Nanobody mutations against a Spirochaetales acyl carrier protein

The target is an acyl carrier protein from Spirochaetales, one of a family that carries growing chains during fatty acid synthesis. The site spans a helical surface and neighbouring loops, with acidic residues around hydrophobic ones.

Target sequence: MSNNEVFEKVKAIIADKLAVDEDSITRDSSFVNDLKADSMDILDLVSGFEEEFDITIPDDKGRAFETVGEAVDYLATLI

Starting binder, a nanobody numbered sequentially rather than by an antibody scheme: QVQLVESGGGLVQAGGSLRLSCAASGSTSGLMLMGWYRQAPGKQRELVAVINNGGDTRYADSVEGRSTISSDNAKNTVYLQLSSLKPEDTAVYYCNALVLDEDDDGLFYLYWGQGTQVTVSS

Backbone model:
């Protein structure tokens, strides 16, 4: 799956889980600052991504995220 | 950095109960939410229950009515009480935490524990 295909699916998930306009989402959108995600929203997004891409996010010492593009790039490495 | 330590897993008969504990230590000042996921062999990891720092809770449908999540904020610890356990509850249960960075607004971290095995026998 290409990075752009991942991005399109991620946008659809974000729009659904956060009730935001899909066309307003860019790779530079911050989950917290731009999309106004709260802690429960972030967990909904993580669950949505794992389900959509049939993946399990690896157990490590912590994974830092800020923007949609960062999440897309990371998810693309797992698929 | 945050470290998560799970305890309370084990072997239990169907219909039984277990209480899982997860203690967070380290840089916990930005802690927003803690919770539990589980992963059965050959399945994706799924949400079980979460609690945020405001006391809001959420449960997966599969455990609603059979589970209670609670927190002890003084100890940075969450508990998951599971009751009426079924063989399909058999899984590795992972604690997780969502932590906001103290300095970089908008930056957040997801931490995972090592997991604790819960096995429910018939």
């Amino acid at each position: 799956m290409s990075n752009n295909e991942v991005f399109e699916k991620v946008k659809a998930i974000i729009a659904d889980k956060l009730a935001v306009d899909e066309d307003s989402i860019t790779r530079d959108s911050s989950f917290v600052n731009d999309l106004k995600a709260d802690s429960m929203d972030i967990l909904d997004l993580v669950s949505g991504f794992e389900e959509e891409f049939d993946i399990t996010i690896p157990d490590d010492k912590g994974r830092a995220f800020e923007t949609v593009g960062e999440a897309v790039d990371y998810l693309a490495t797992l698929i | 950095q945050v470290q998560l330590v799970e305890s309370g897993g084990g072997l239990v008969q169907a219909g039984g109960s277990l209480r899982l504990s997860c203690a967070a230590s380290g840089s916990t000042s930005g802690l927003m939410l803690m919770g539990w996921y589980r992963q059965a062999p050959g399945k994706q990891r799924e949400l079980v229950a979460v609690i945020n720092n405001g006391g809001d809770t959420r449960y997966a449908d599969s455990v609603e009515g059979r589970s209670t999540i609670s927190s002890d904020n003084a100890k940075n610890t969450v508990y998951l009480q599971l009751s009426s356990l079924k063989p399909e509850d058999t899984a590795v249960y992972y604690c997780n935490a969502l932590v906001l960075d103290e300095d970089d607004d908008g930056l957040f971290y997801l931490y995972w524990g090592q997991g604790t095995q819960v096995t429910v026998s018939s």

All structures and binding outcomes here are computed, not measured.

At the start, the binder's CDR1 and CDR2 cover target Ser39, Met40 and Leu43. CDR3 reaches target Phe31, Ile42 and the loop from Gly62 to Phe65, while the framework meets the stretch from Glu50 to Asp59. Each mutant is built on the working design, the best so far, and compared with it.

1. Phe108Leu and Tyr111Lys change CDR3. Binder Phe108 packs against target Phe31, Ile42 and Phe65 and shares a backbone hydrogen bond with Phe65, while binder Tyr111 rests on target Gly62. After these mutations, the binder is predicted to bind far more loosely, and both are dropped. No reliable pose emerges. Losing aromatic surface may be the cause, but the two effects cannot be separated.

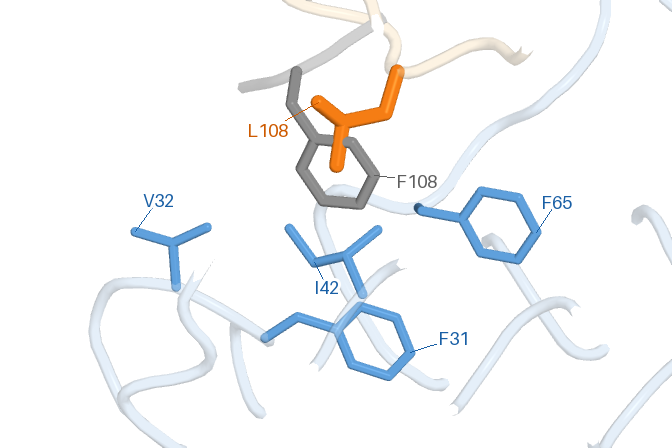
Phe108Leu beside target Phe31, Val32, Ile42 and Phe65, with the old side chain gray, the new one orange and target residues blue. Here and below, any dashes link polar atoms that lie close in one sampled model; the text counts only contacts that most of the models share.

2. Leu98Ile and Leu110Arg also sit in CDR3. Binder Leu98 contacts target Ser39 and Ile42, and the Leu110 backbone hydrogen-bonds to target Arg63. In this model, the pair leaves binding about the same, and neither is kept. Ile98 retains only Ile42, Arg110 lies against target Val46 and Asp59, and binder Leu33 loses target Leu43. Gains and losses may cancel.

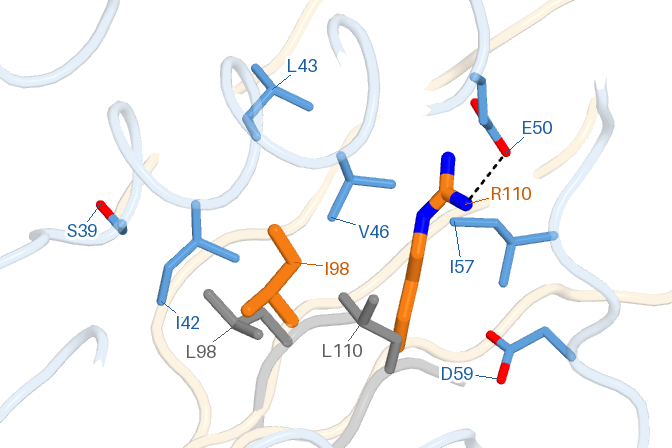
Leu110Arg and Leu98Ile with target Ser39, Ile42, Val46 and Asp59.

3. Gly106Leu adds a branched side chain where CDR3 only brushes target Ser30, Val32, Asn33, Phe65 and Glu66. Think of it as a predicted downgrade to binding, so glycine stays. The complex cannot be modelled with confidence. Leucine may be too bulky or too hydrophobic for this partly polar spot.

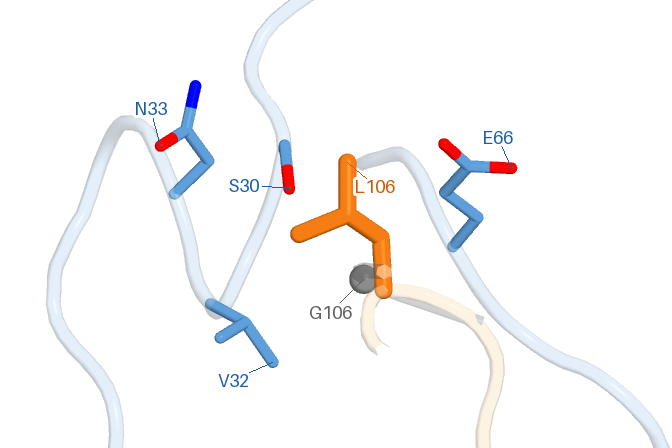
Gly106Leu with target Ser30, Val32, Asn33 and Glu66.

4. Phe108His and Tyr111Ala replace the binder's ring against target Phe31, Ile42 and Phe65 and its ring against Gly62. Under these mutations, predicted affinity falls steeply, and the mutant is discarded. Its placement on the target is uncertain. Histidine is more polar than phenylalanine and alanine offers little surface, so either could be responsible.

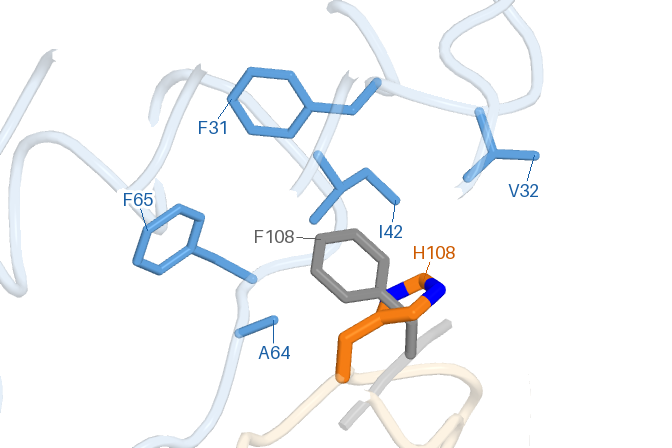
Phe108His with target Phe31, Val32, Ile42, Ala64 and Phe65.

5. Gly106Ser puts a hydroxyl on the CDR3 position that skims target Ser30, Val32, Asn33, Phe65 and Glu66. The computed outcome is an improvement in binding, and this becomes the working design. Ser106 packs against target Glu66 and hydrogen-bonds to it, and binder Leu107 also reaches Glu66. Framework Tyr37 gains hydrogen bonds to target Ser47 and the Leu43 backbone. A small donor seems to suit this acidic neighbour where leucine does not.

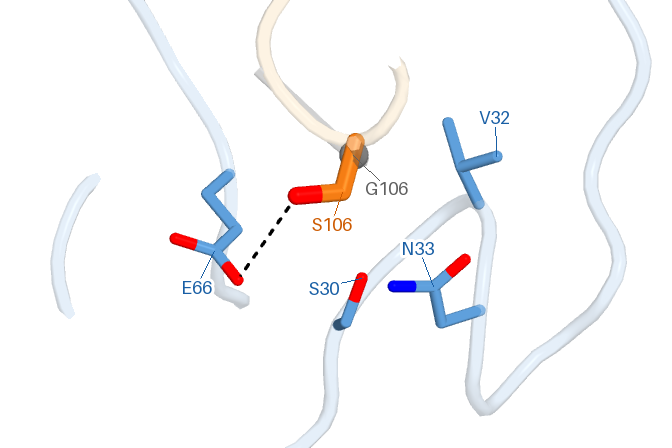
Gly106Ser with target Ser30, Val32, Asn33 and Glu66.

6. Phe108Trp enlarges the binder's ring against target Phe31, Ile42 and Phe65. Relative to the working design, predicted binding deteriorates, and phenylalanine stays. Trp108 keeps Ile42 and Phe65 but trades Phe31 for Val46. Binder Tyr37 loses its hydrogen bonds, and binder Asn52 comes off target Met40. The larger ring probably shifts how the whole nanobody sits.

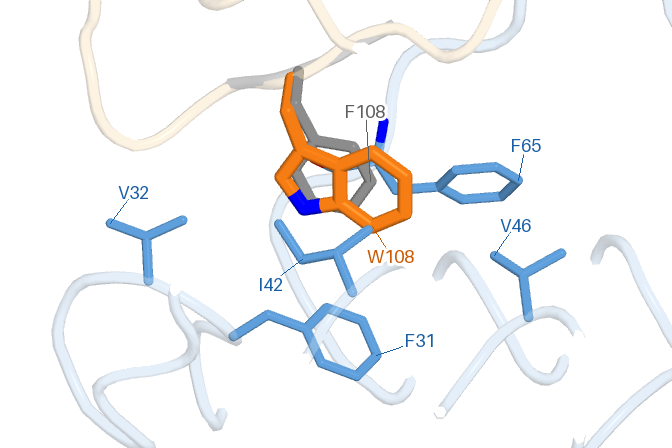
Phe108Trp with target Phe31, Ile42, Val46 and Phe65.

7. Leu110Tyr changes a CDR3 residue that now only grazes target Leu43, Val46, Asp59 and Arg63. After this mutation, the model expects looser binding, so it is set aside. Tyr110 meets Val46 and forms a backbone hydrogen bond with Arg63, and binder Leu107 gains target Ala64 and Phe65. However, binder Leu33 and Tyr37 lose contacts with target Leu43, and binder Tyr109 leaves target Gly62. Accommodating the ring may cost more than it adds.

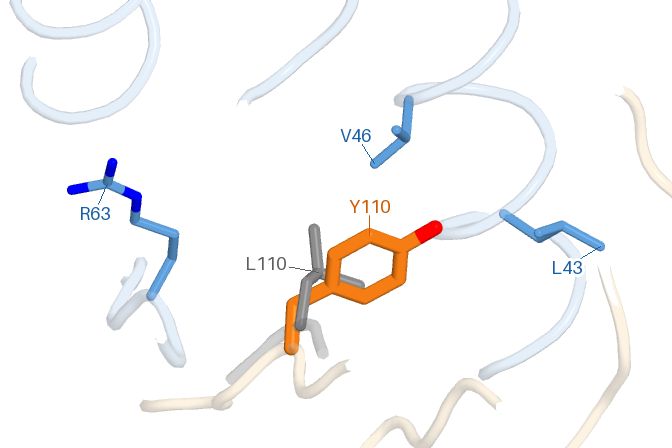
Leu110Tyr with target Leu43, Val46 and Arg63.

8. Asp105Glu and Tyr109Gly come together in CDR3. Binder Asp105 is in faint contact with target Val32, while Tyr109 lies along target Gly62, Arg63 and Ala64. In this model, the pair makes the binder much worse at binding, and it is dropped. Glu105 remains peripheral and Gly109 hardly reaches the loop. Binder Tyr37 loses its hydrogen bonds, as does binder Gln44 with target Asp54. Lost packing and added flexibility at 109 are plausible causes, though not isolated.

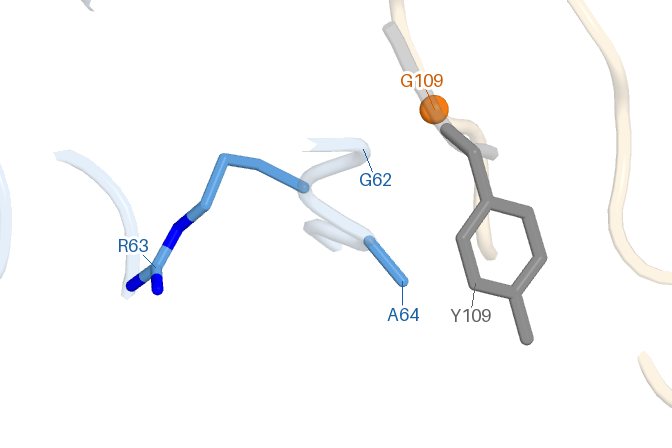
Tyr109Gly with target Gly62, Arg63 and Ala64.

9. Leu33His and Tyr109Lys alter separate loops. CDR1 Leu33 sits against target Ser39, Met40 and Leu43, and CDR3 Tyr109 covers target Gly62 to Ala64. Think of the pair as a major downgrade to predicted binding, and neither is kept. The model finds no dependable arrangement. Either a polar ring on the hydrophobic helix or the loss of tyrosine could account for this.

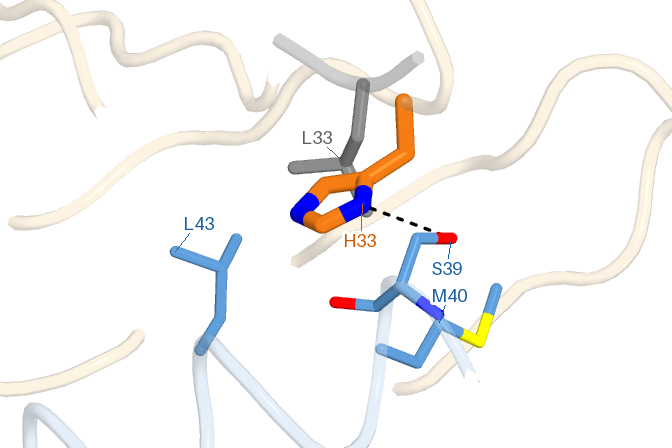
Leu33His with target Ser39, Met40 and Leu43.

10. Tyr111Glu swaps the CDR3 ring resting on target Gly62 for an acid. Under this mutation, computed affinity goes down, so tyrosine stays. Glu111 makes only glancing contact with target Lys61 and Gly62. Binder Tyr109 also loses Gly62, and Tyr37 loses its hydrogen bonds. Glycine leaves the target's backbone exposed, and a flat ring probably covers it better than a flexible, charged chain.

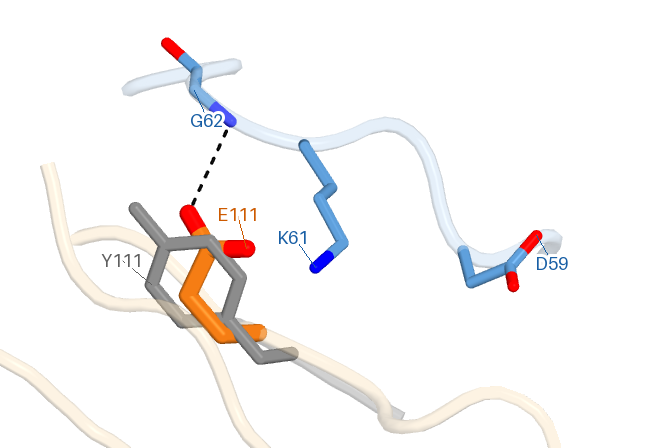
Tyr111Glu with target Asp59, Lys61 and Gly62.

11. Tyr111Gly removes the same binder side chain from target Gly62 altogether. The predicted outcome is a large loss of binding, and the working design stands. No trustworthy pose results. Together with the glutamate mutant, this suggests the ring matters, and glycine may also loosen the end of CDR3.

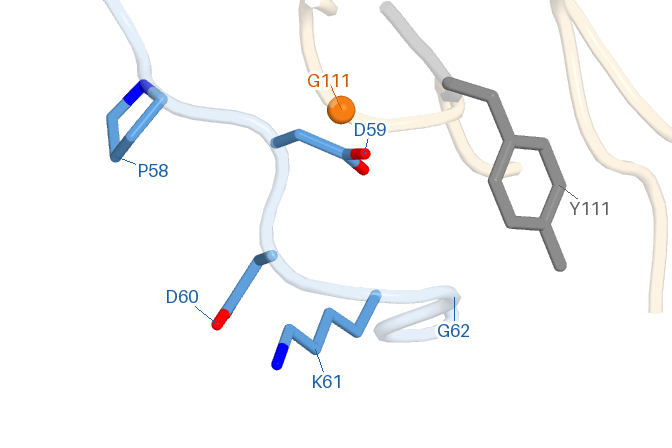
Tyr111Gly, laid onto the earlier design's pose, with target Pro58, Asp59, Asp60, Lys61 and Gly62.

12. Leu33Gln places an amide in CDR1, where leucine contacts target Ser39, Met40 and Leu43. Against the working design, modelled binding deteriorates sharply, and leucine stays. The binder has no well-defined position. As the only mutation here, it suggests this patch needs a hydrophobic partner, which also fits the histidine result.

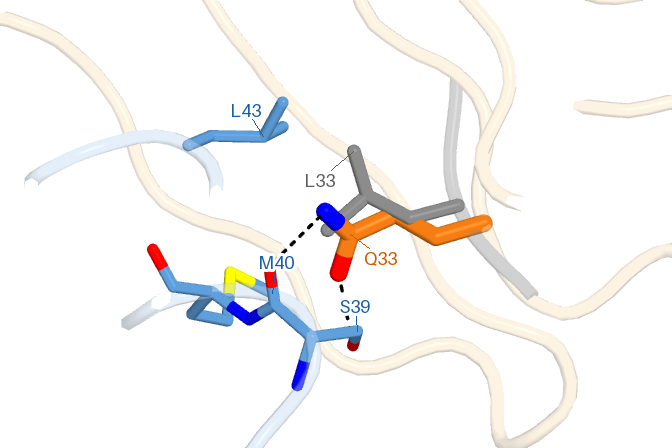
Leu33Gln with target Ser39, Met40 and Leu43.

13. Leu98Ile and Leu107Arg change two CDR3 leucines, the first against target Ser39 and Ile42 and the second against target Glu66. After these mutations, the binder is predicted to bind tighter, and both enter the working design. Arg107 packs against target Ala64 and Glu66 and forms salt bridges with Glu66 and Glu70, while Ile98 adds target Leu43. Binder Tyr37 trades its hydrogen bond to Leu43 for packing, and binder Leu110 gains target Val46. Charge pairing and closer packing could both contribute, and neither mutation is tested alone.

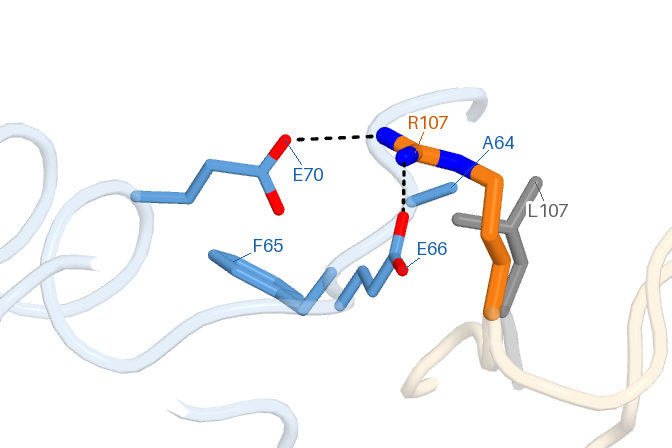
Leu107Arg with target Ala64, Phe65, Glu66 and Glu70.

14. Asp105Leu and Tyr109Ile put aliphatic side chains into CDR3, where Asp105 brushes target Val32 and Tyr109 spans target Gly62 to Ala64. In this model, the pair appears to weaken binding, and it is not kept. Leu105 still scarcely meets Val32, and Ile109 holds Gly62 and Ala64 but not Arg63. Binder Arg107 gains target Phe65, while Tyr37 loses target Ser47. Reduced coverage of the loop may explain the result, though the mutation at 105 could share in it.

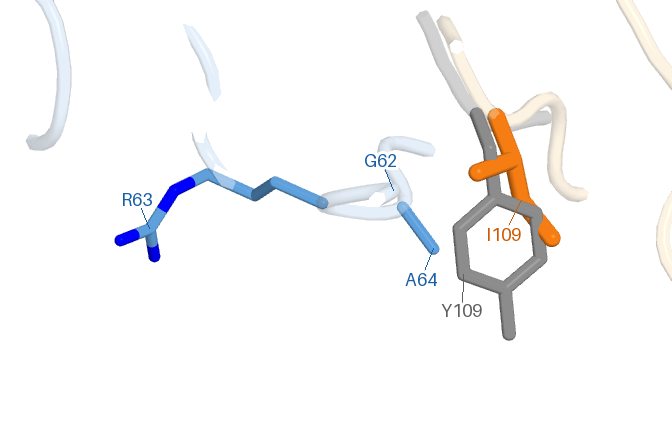
Tyr109Ile with target Gly62, Arg63 and Ala64.

15. Asn52Asp and Thr57Arg sit in CDR2, where Asn52 packs against target Met40 and Thr57 only just reaches it. Think of the pair as a predicted upgrade to binding, and both join the working design. Asp52 and Arg57 touch Met40 much as their predecessors do, and binder Tyr37 loses its hydrogen bond to target Ser47. The contacts do not explain the gain, and neither mutation can be credited alone.

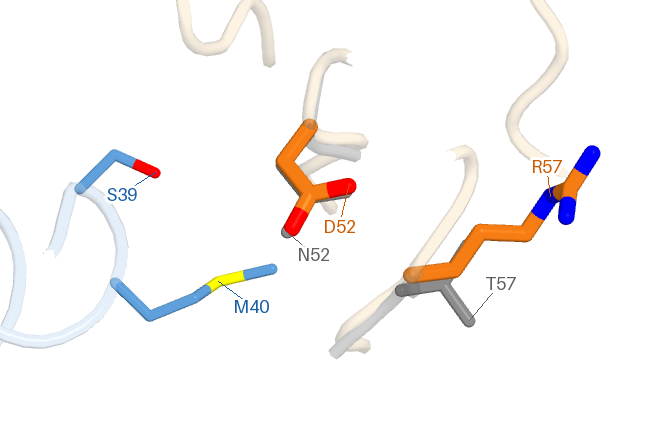
Asn52Asp and Thr57Arg with target Ser39 and Met40.

16. Asp52Gly strips away that CDR2 side chain against target Met40. Under this mutation, predicted affinity drops, so aspartate stays. Gly52 is left with marginal contact to Met40. A side chain here seems useful for packing or loop shape, although this does not show that it must be acidic.

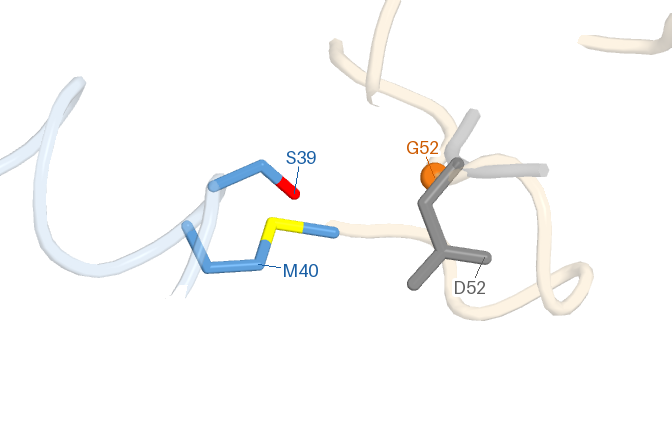
Asp52Gly with target Ser39 and Met40.

17. Phe108Trp and Tyr109Glu change adjacent CDR3 rings, one against target Phe31, Ile42 and Phe65 and the other along target Gly62 to Ala64. The computed outcome is a loss of binding, and both are dropped. Trp108 keeps its backbone bond to Phe65 but no longer packs against it, and Glu109 retains only Ala64. Binder Arg45 gains a salt bridge with target Asp59, while Gln44 loses target Asp54. Tryptophan alone is unfavorable in mutant 6, so glutamate's share is unclear.

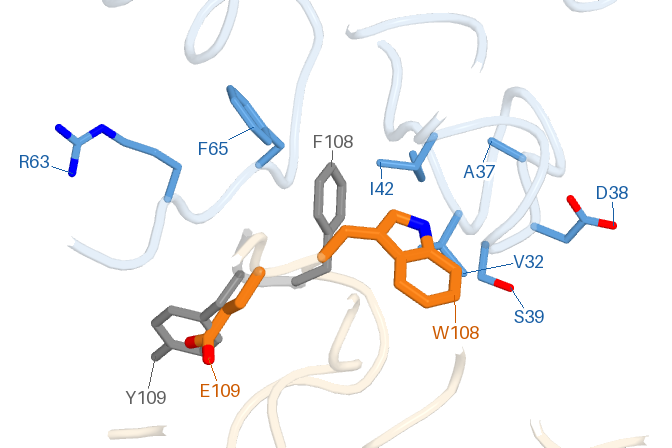
Phe108Trp and Tyr109Glu with target Val32, Ser39, Ile42, Arg63 and Phe65.

18. Asp104Asn neutralizes a CDR3 acid lying near the like charge of target Glu66. Relative to the working design, predicted binding is essentially unchanged, and aspartate stays. Asn104 makes little contact with Glu66. Any repulsion at this edge is probably weak.

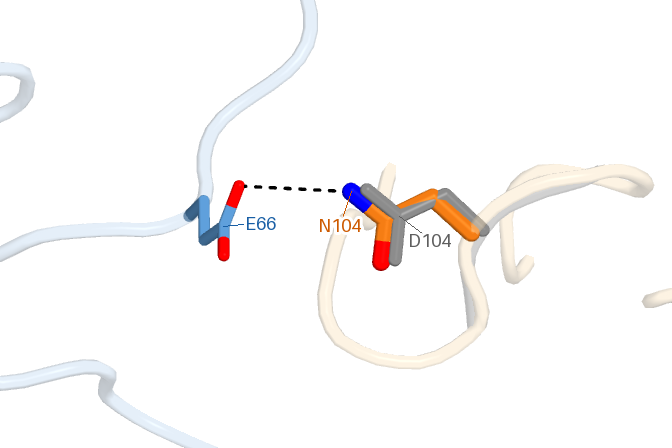
Asp104Asn with target Glu66.

The best design overall is mutant 15, which carries Asn52Asp, Thr57Arg, Leu98Ile, Gly106Ser and Leu107Arg. It is predicted to bind far better than the starting nanobody, with moderate confidence in the modelled interface.

Final sequence: QVQLVESGGGLVQAGGSLRLSCAASGSTSGLMLMGWYRQAPGKQRELVAVIDNGGDRRYADSVEGRSTISSDNAKNTVYLQLSSLKPEDTAVYYCNAIVLDEDDDSRFYLYWGQGTQVTVSS

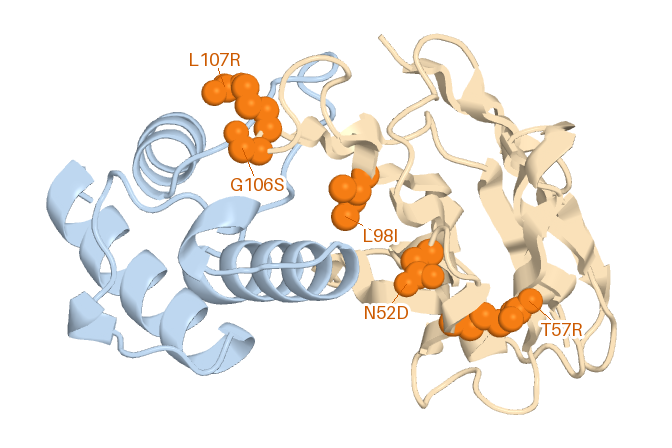
The whole final complex, with the target pale blue, the binder pale orange and side chains that differ from the start as orange spheres.

For this target, the predictions favor hydrophobic packing on the helix and aromatic cover along the loop. Binder Leu33 suits target Met40 and Leu43, with Ile98 nearby on Ile42 and Leu43. Phe108 fits against target Phe31, Ile42 and Phe65, and Tyr111 covers target Gly62. Tyr109 also looks worth keeping, although it is only ever replaced alongside another mutation. Binder position 52 does better with a side chain against target Met40.

At the acidic rim, the predictions favor a small hydrogen-bond donor at binder position 106 for target Glu66. Arginine at 107, pairing with Glu66 and Glu70, is supported only together with Ile98. Binder Arg58 and Arg45 pair with target Asp44 and Glu50 in the final model, but neither is tested.

The predictions argue against polar residues at binder position 33, leucine at 106, tryptophan at 108, tyrosine at 110 and loss of the ring at 111. New local contacts are not enough on their own, so each mutation needs judging across the whole interface.